Mutations in a nanobody designed against a bacterial deaminase

The target was 2-iminobutanoate/2-iminopropanoate deaminase from Actinomycetes. The site lay across two helices, their neighbouring loops and the C-terminal segment, a surface that mixed charged side chains with hydrophobic patches.

Target sequence: MENPLRTTIETGDAPRPAGPYSQAVRAGDFVFVSGQVPRGVDGSYVPGDVASETRLTLRNLAAVARAAGVDLGQAVQVTAYLADGADIAEFNRAYAEFFTDAPPARTTVVAGLRQVKVELDAVLYVGSP

Starting nanobody sequence: DVQLVESGGGLVQAGGSLRLSCAASGFTFSDSLMYWGRQAPGKGREWVSDIYPIVLWTYYASSVKGRFTISRDNAKNTLYLQMNNLKPEDTALYYCVKNVKTKIRLYKVWGQGTQVTVSS

Backbone model:
């Protein structure tokens, strides 16, 4: 009589993990999505300006969320990692295309990203219909 | 207040096509993620397709991919679903759907639905 409260999520519609982690994990009413980056589903980096990298990163987040049965409108927390603090305003403009009314909580930090300009992770609430 | 009114359903033979519409009001449509969902007889509601605002990214359930196309006309506050090569298993009540966030709730608003019946 076990009630497993933890499920791993995987999808071919977003880049495969580049290491020993899951694309997402559902635990109870929450879905935890691993850091997404501006890579295509084949894993290749798609370089661009910070706006285009933000959009592709969010596209990957959305694909993983859909595989977990949720969508970005159900996000309650986002952590944004930027390579360059000068990009915050442009990042915010692209980010706002996906998070309009009642946006999730967000932490934004400048971090040593090796190749990409943007990385995002998220926590989503399953919610009631 | 949010209102979603679906239309365009009907009876169609397998292999046929229908185009559903959803008239939306009471919110800024052009900024909103919009969905189609459906409910077949005796089954739970299922997600069919969504379209993101602005960048217009679309996603489809595997059962409809390649046959259905979601689109939007922001000038008319209208969401569309073009359904081609319809199959009997597509028979369902089809709903236009939107997430609503308030200070105390996250929930979905569903329209009244439009019936699609596919005969073999």
């Amino acid at each position: 009589m076990e009630n497993p409260l933890r499920t791993t999520i995987e999808t071919g519609d977003a880049p495969r993990p580049a290491g020993p982690y899951s694309q997402a994990v559902r635990a109870g009413d929450f879905v935890f999505v691993s850091g997404q980056v501006p890579r295509g589903v084949d894993g290749s980096y798609v370089p661009g300006d910070v706006a285009s990298e933000t959009r592709l990163t969010l596209r990957n987040l959305a694909a993983v969320a859909r595989a977990a049965g949720v969508d970005l409108g159900q996000a309650v927390q986002v952590t944004a990692y930027l390579a360059d603090g000068a990009d915050i305003a442009e990042f915010n403009r692209a980010y706002a295309e996906f998070f309009t009314d009642a946006p999730p909580a967000r932490t934004t930090v400048v971090a040593g990203l090796r190749q990409v300009k943007v990385e995002l992770d998220a926590v989503l609430y399953v919610g009631s219909p | 207040d949010v209102q979603l009114v679906e239309s365009g359903g009907g009876l169609v033979q397998a292999g046929g096509s229908l185009r559903l519409s959803c008239a939306a009001s009471g919110f800024t449509f052009s900024d909103s993620l919009m969905y189609w969902g459906r409910q077949a007889p005796g089954k739970g509601r299922e997600w069919v397709s969504d379209i993101y605002p602005i960048v217009l990214w679309t996603y489809y359930a595997s059962s409809v991919k390649g046959r259905f196309t979601i689109s939007r006309d922001n000038a008319k506050n209208t969401l569309y679903l073009q359904m081609n090569n319809l199959k009997p298993e597509d028979t369902a009540l089809y709903y236009c759907v939107k997430n609503v966030k308030t200070k105390i709730r996250l929930y979905k608003v569903w329209g009244q639905g439009t019936q699609v019946t596919v005969s073999s």

All structures and effects described here were computed, and none was confirmed by experiment. Numbering ran sequentially along each chain, with no antibody scheme, and residues belong to the nanobody unless marked as the target's.

In the starting model, Asp50 of CDR2 formed a salt bridge with target Arg66, while Tyr52, Trp57 and Tyr59 lay against the same helix. CDR1 reached target Asp71 and Thr100, and CDR3 met target Asp71, Gly73, Gln74, Ala102 and Tyr125. Each trial was made on, and compared with, the best design so far, called the parent.

The first trial was Tyr107Asn, in CDR3, where the tyrosine only grazed target Ser128 and Pro129. As a result of this mutation, predicted affinity fell, and the parent was kept. The variant could not be placed reliably on the target. Such light contacts did not explain the loss, although the ring may have supported the shape of the loop.

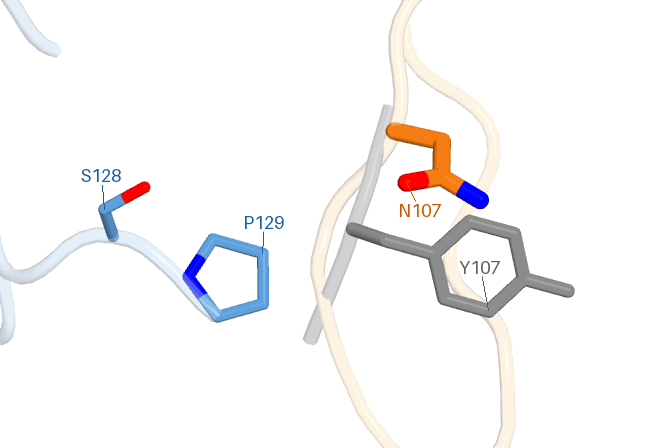
Tyr107Asn is shown near target Ser128 and Pro129, with the old side chain gray, the new one orange and target residues blue. Each close-up shows one of several predicted models, with close polar atoms joined by dashes; the text goes by what most predictions agree on, which may be fewer bonds.

Leu106Thr/Lys108Tyr changed the two flanking positions. Leu106 had rested against target Gln74 and Tyr125, and Lys108 had hydrogen bonded to that glutamine. In this binder, the pair reduced predicted binding and was dropped. No dependable binding geometry emerged. Loss of the hydrophobic contact, the hydrogen bond or both could have been responsible.

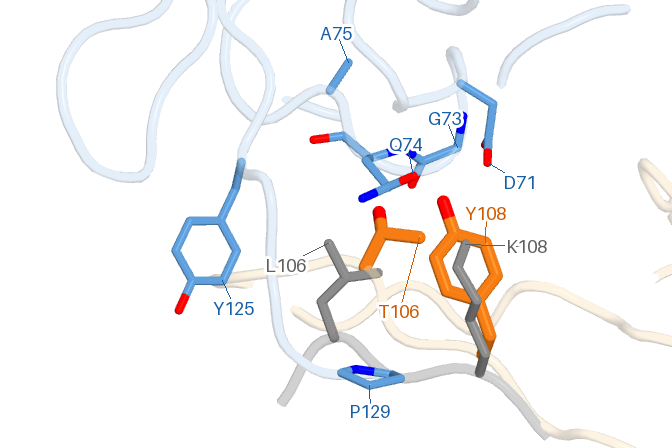
Leu106Thr/Lys108Tyr is laid onto the parent's pose near target Gln74, Tyr125 and Pro129.

Ile104Thr replaced a CDR3 residue that made no persistent contact with the target. Its effect on modelled binding, judged against the parent, was about neutral, and the parent stood. Threonine found no lasting partner either, which suggested that polarity mattered little at this position.

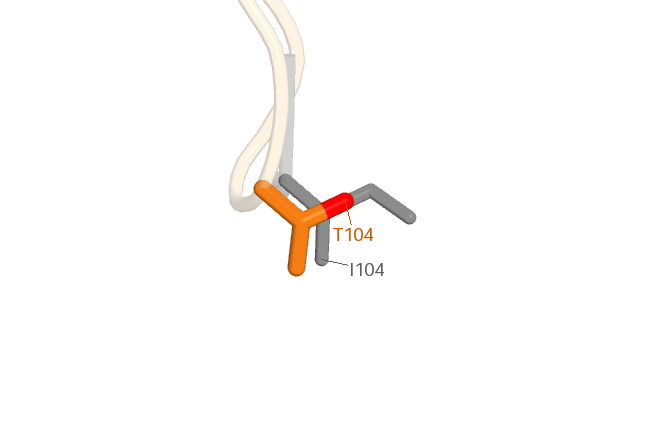
Ile104Thr is shown with no target residue close enough to be drawn.

Asp31Asn/Val55Thr altered CDR1 and CDR2 together. Asp31 had lain against target Thr100 and bonded to it through the backbone, while Val55 had touched target Phe98. As a result of these mutations, predicted affinity rose greatly, and the variant became the parent. Asn31 kept the backbone hydrogen bond, and Thr55 settled against target Glu97. Tyr59 gained a hydrogen bond to target Asp13, Trp57 exchanged target Arg55 for target Ala62, and Tyr52 lost that alanine and its bond to the backbone of target Leu72. Removing a negative charge near an acidic stretch of the target may have helped, as may the more polar threonine, but neither mutation was tested alone.

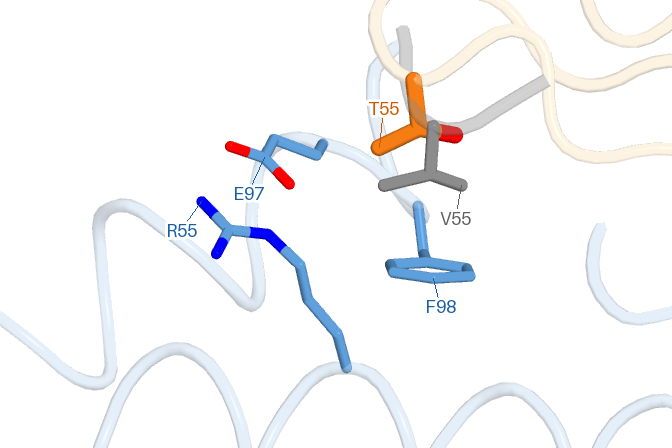
Val55Thr is shown with target Arg55, Glu97 and Phe98.

Asp50Ile/Tyr59Trp replaced the salt-bridge partner of target Arg66 and a tyrosine that touched target Asp13, Ala63 and Arg66. In this binder, the pair sharply reduced computed binding and was discarded. The model gave no trustworthy placement. The arginine had presumably lost its countercharge, and the larger indole may also have crowded the helix.

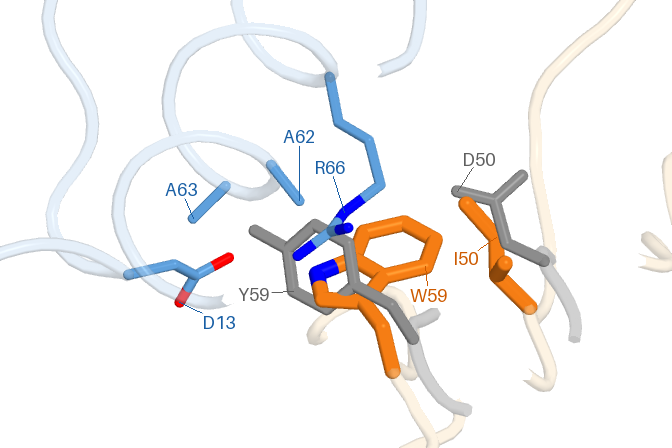
Asp50Ile/Tyr59Trp is shown with target Asp13, Ala62, Ala63 and Arg66.

Asn99Gln lengthened a CDR3 side chain that hydrogen bonded to target Asp71 and lay against target Gly73. Its predicted effect, judged against the parent, was a large reduction in binding, so asparagine stayed. The variant's position on the target was uncertain. Since glutamine offered the same amide one methylene farther out, the site appeared to require a particular reach.

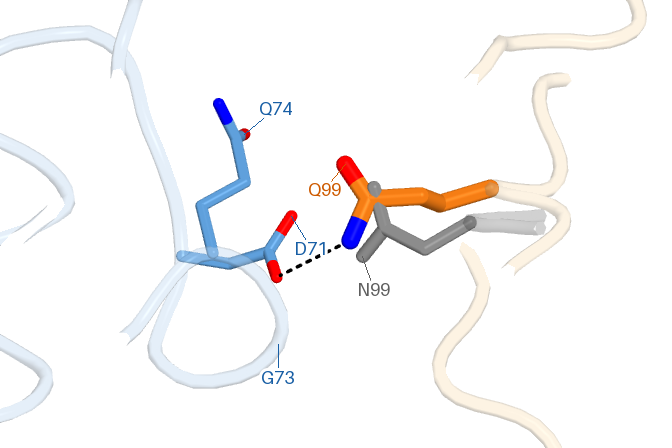
Asn99Gln is shown with target Asp71, Gly73 and Gln74.

Tyr35Gln/Lys108His came next. Tyr35 of CDR1 had brushed target Arg66 and Asp71, while Lys108 had formed a salt bridge with target Asp71, a hydrogen bond with target Gln74 and a contact with target Pro129. As a result of the pair, much predicted affinity was lost, and the parent remained. Gln35 hydrogen bonded to target Asp71, but His108 scarcely reached target Asp71 or Gln74. Among other shifts, Asn31 lost its bond to target Thr100. The new hydrogen bond probably could not compensate for a shorter, mostly neutral histidine, although the two effects were not separated.

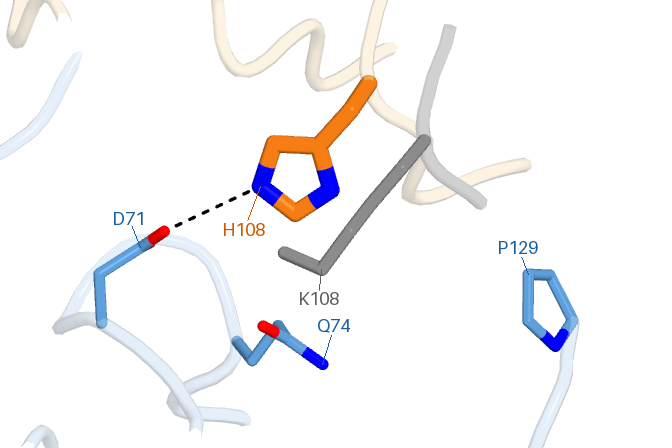
Lys108His is shown with target Asp71, Gln74 and Pro129.

Asp50Phe/Thr55Ser changed the aspartate paired with target Arg66 and the threonine resting on target Glu97. In this binder, the mutations greatly weakened modelled binding and were not retained. No well-defined complex was obtained. Replacing a salt bridge with a bulky neutral ring was a plausible cause, though loss of the threonine methyl group could have contributed.

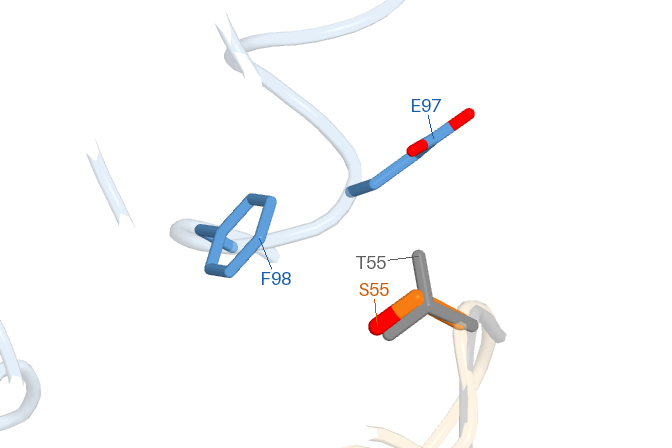
Thr55Ser is laid onto the parent's pose beside target Glu97 and Phe98.

Lys101Tyr/Leu106Thr altered two CDR3 contacts, the lysine against target Ala102 and the leucine against target Gln74 and Tyr125. The effect on predicted binding, relative to the parent, was a steep reduction, and the variant was set aside. It had no reliable orientation. The rigid ring may have fitted poorly where a flexible chain had lain, and threonine offered less hydrophobic surface than leucine.

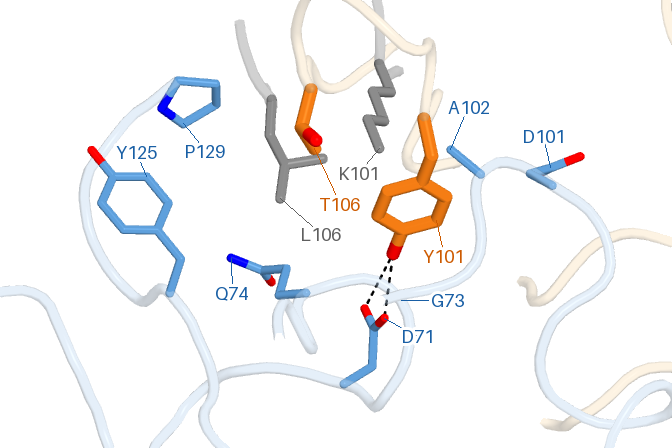
Lys101Tyr/Leu106Thr is shown with target Gly73, Gln74, Ala102 and Tyr125.

Asn31Arg/Asp50Gln replaced the residues that made the backbone bond to target Thr100 and the salt bridge to target Arg66. As a result, computed affinity dropped steeply, and the parent was kept. The new contacts could not be assigned with confidence. Glutamine was polar but uncharged, so the result fitted a need for negative charge at position 50, although every replacement there had come with a second mutation.

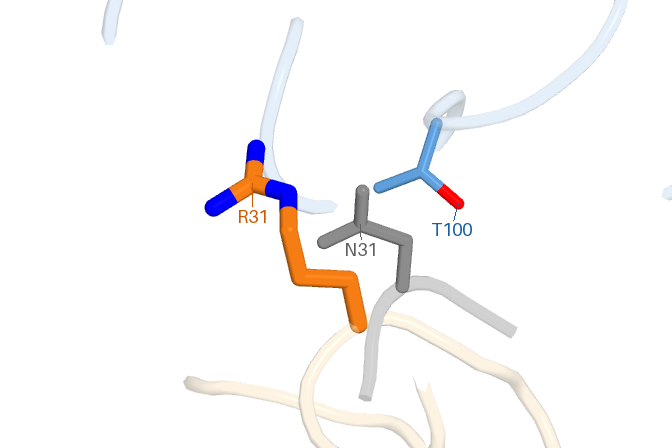
Asn31Arg is shown beside target Thr100.

Tyr59Ile removed the CDR2 ring that hydrogen bonded to target Asp13 and also lay against target Ala63 and Arg66. In this binder, the mutation boosted predicted binding, and the variant became the parent. Ile59 made only a glancing contact with target Arg66, so the contacts did not account for the gain. A smaller hydrophobic side chain may have let the two surfaces meet more comfortably.

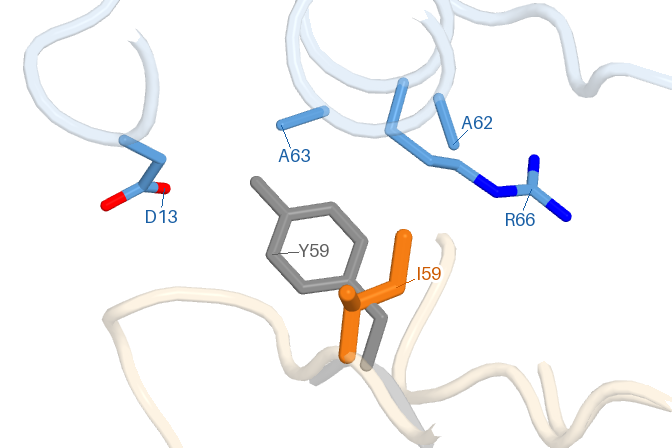
Tyr59Ile is shown with target Asp13, Ala62, Ala63 and Arg66.

Ile59Tyr/Arg105Asn changed two lightly engaged residues, the isoleucine near target Arg66 and a CDR3 arginine near target Ser128 and Pro129. Judged against the parent, the effect was a large reduction in modelled binding, and neither mutation was kept. Tyr59 spread over target Arg59, Ala62, Ala63 and Arg66 and bonded to the backbone of the first, while Asn105 had no stable partner. Neighbouring contacts shifted, and Lys101 lost a hydrogen bond to the backbone of target Gly73. The result agreed with a preference for isoleucine despite the tyrosine's broader contact, but Arg105Asn may have shared the cost.

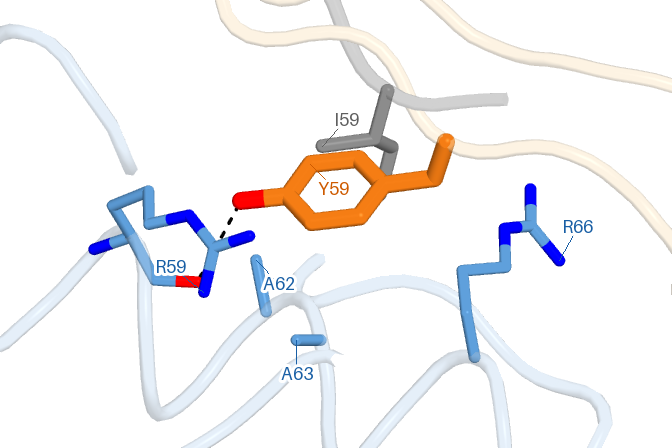
Ile59Tyr is shown with target Arg59, Ala62, Ala63 and Arg66.

Ile54Gln/Arg105Tyr replaced a CDR2 isoleucine lying against target Glu97, together with the same peripheral arginine. As a result of the pair, predicted affinity fell greatly, and the parent stood. Gln54 hardly reached target Glu97, and Tyr105 made no consistent contact. Looser packing at position 54, loss of the arginine near the target's C terminus, or both may have mattered.

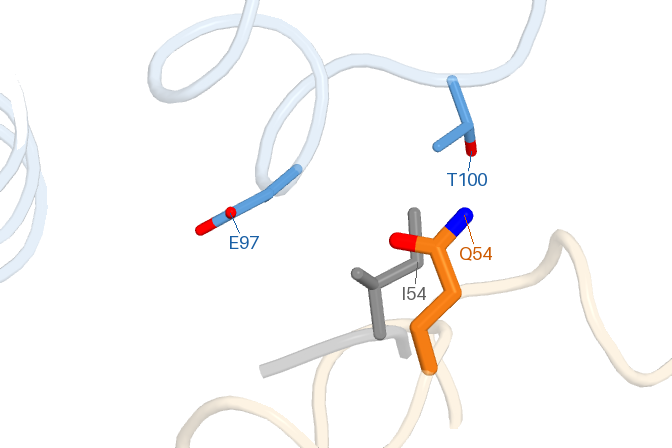
Ile54Gln is shown with target Glu97 and Thr100.

Leu106Thr was then tried alone. In this parent, the leucine lay against target Gln74 and Tyr125 and shared a main-chain hydrogen bond with target Ser128. The mutation reduced predicted binding and was dropped. Thr106 retained only a faint contact with target Ser128. The short, polar side chain apparently could not fill the leucine's place, and that packing may have held the backbone in position for its bond.

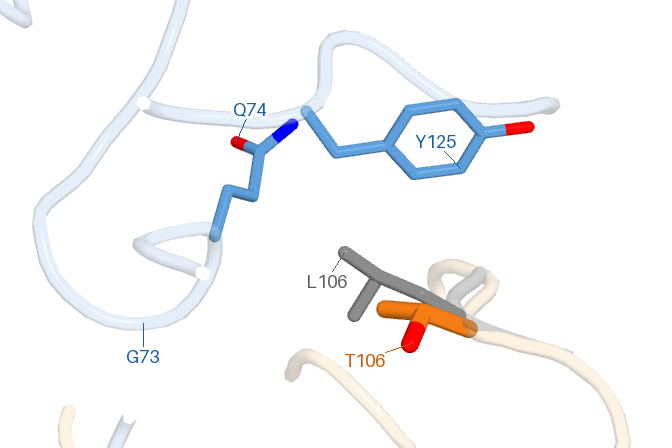
Leu106Thr is shown with target Gly73, Gln74 and Tyr125.

Tyr35Ser/Ile104Thr changed a tyrosine that now pressed against target Arg66 and an isoleucine with no regular partner. The effect on computed binding, judged against the parent, was an improvement, and both mutations were carried forward. Ser35 only skimmed target Arg66, and Arg105 gained a hydrogen bond to the backbone of target Pro129. Lys108 came close to target Arg66, a potentially repulsive pairing. Because Ile104Thr had been neutral in an earlier parent, serine was the likelier contributor, perhaps by leaving the target arginine more room.

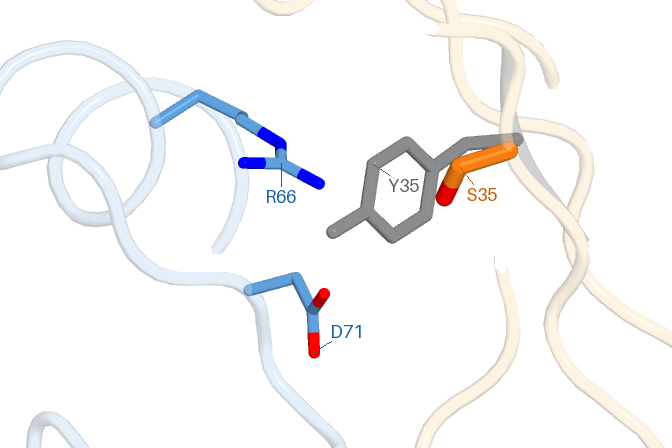
Tyr35Ser is shown with target Arg66 and Asp71.

Lys101Ile/Leu106Val introduced two beta-branched residues. Lys101 had hydrogen bonded to the backbones of target Gly73 and Asp101 and touched target Ala102, while Leu106 had engaged target Gln74, Tyr125 and Ser128. As a result of the pair, predicted affinity declined, and the parent remained. Ile101 kept only target Ala102, Val106 just grazed target Ser128, and Arg105 lost its bond to target Pro129. Isoleucine lacked a side-chain donor and valine lacked the leucine's reach, so both may have contributed.

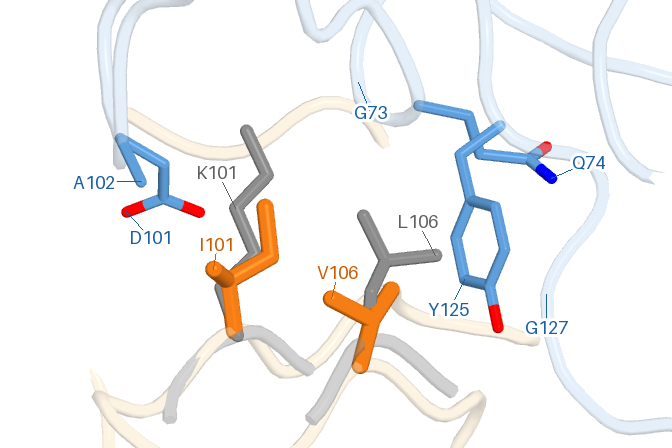
Lys101Ile/Leu106Val is shown with target Gly73, Gln74, Asp101, Ala102 and Tyr125.

Tyr107Arg replaced a ring in slight contact with target Ser128. In this binder, the mutation strongly reduced modelled binding and was discarded. Arg107 brushed target Pro129, and Lys98 gained a salt bridge with target Asp101, but Lys101 lost its hold on target Gly73 and Asp101. Together with Tyr107Asn, this suggested that the tyrosine helped to organize CDR3.

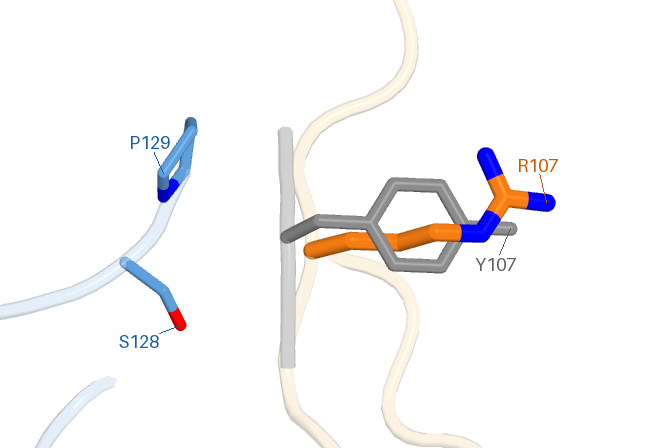
Tyr107Arg is shown with target Ser128 and Pro129.

The best design overall was Asp31Asn/Tyr35Ser/Val55Thr/Tyr59Ile/Ile104Thr. It was predicted to bind far better than the starting nanobody, and its interface was modelled with confidence.

Final nanobody sequence: DVQLVESGGGLVQAGGSLRLSCAASGFTFSNSLMSWGRQAPGKGREWVSDIYPITLWTIYASSVKGRFTISRDNAKNTLYLQMNNLKPEDTALYYCVKNVKTKTRLYKVWGQGTQVTVSS

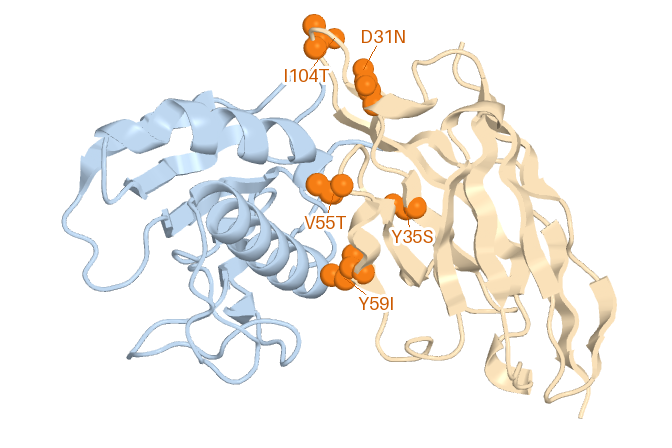
The whole final complex is shown with the target pale blue, the binder pale orange and the side chains that differ from the start as orange spheres.

The predictions favored a binder that matched the target's central polar groups with partners of suitable charge and length. Asp50 paired with target Arg66, Asn99 and Lys108 engaged target Asp71, and Lys101 reached the backbones of target Gly73 and Asp101. Hydrophobic packing surrounded them, with Leu106 against target Gln74 and Tyr125, and Ile54 against target Glu97. Leu33, Trp47, Tyr52 and Trp57 added packing, and Lys65 paired with target Asp13, though none of these was varied.

The models also preferred isoleucine to an aromatic residue at position 59, Asn31 together with Thr55, and probably a small side chain at 35, while position 104 accepted either isoleucine or threonine. They disfavored lengthening Asn99, shortening Leu106 and replacing Tyr107, despite its sparse contacts. On the less direct evidence of paired mutations, they also disfavored removing the charged side chains at positions 50, 101, 105 and 108.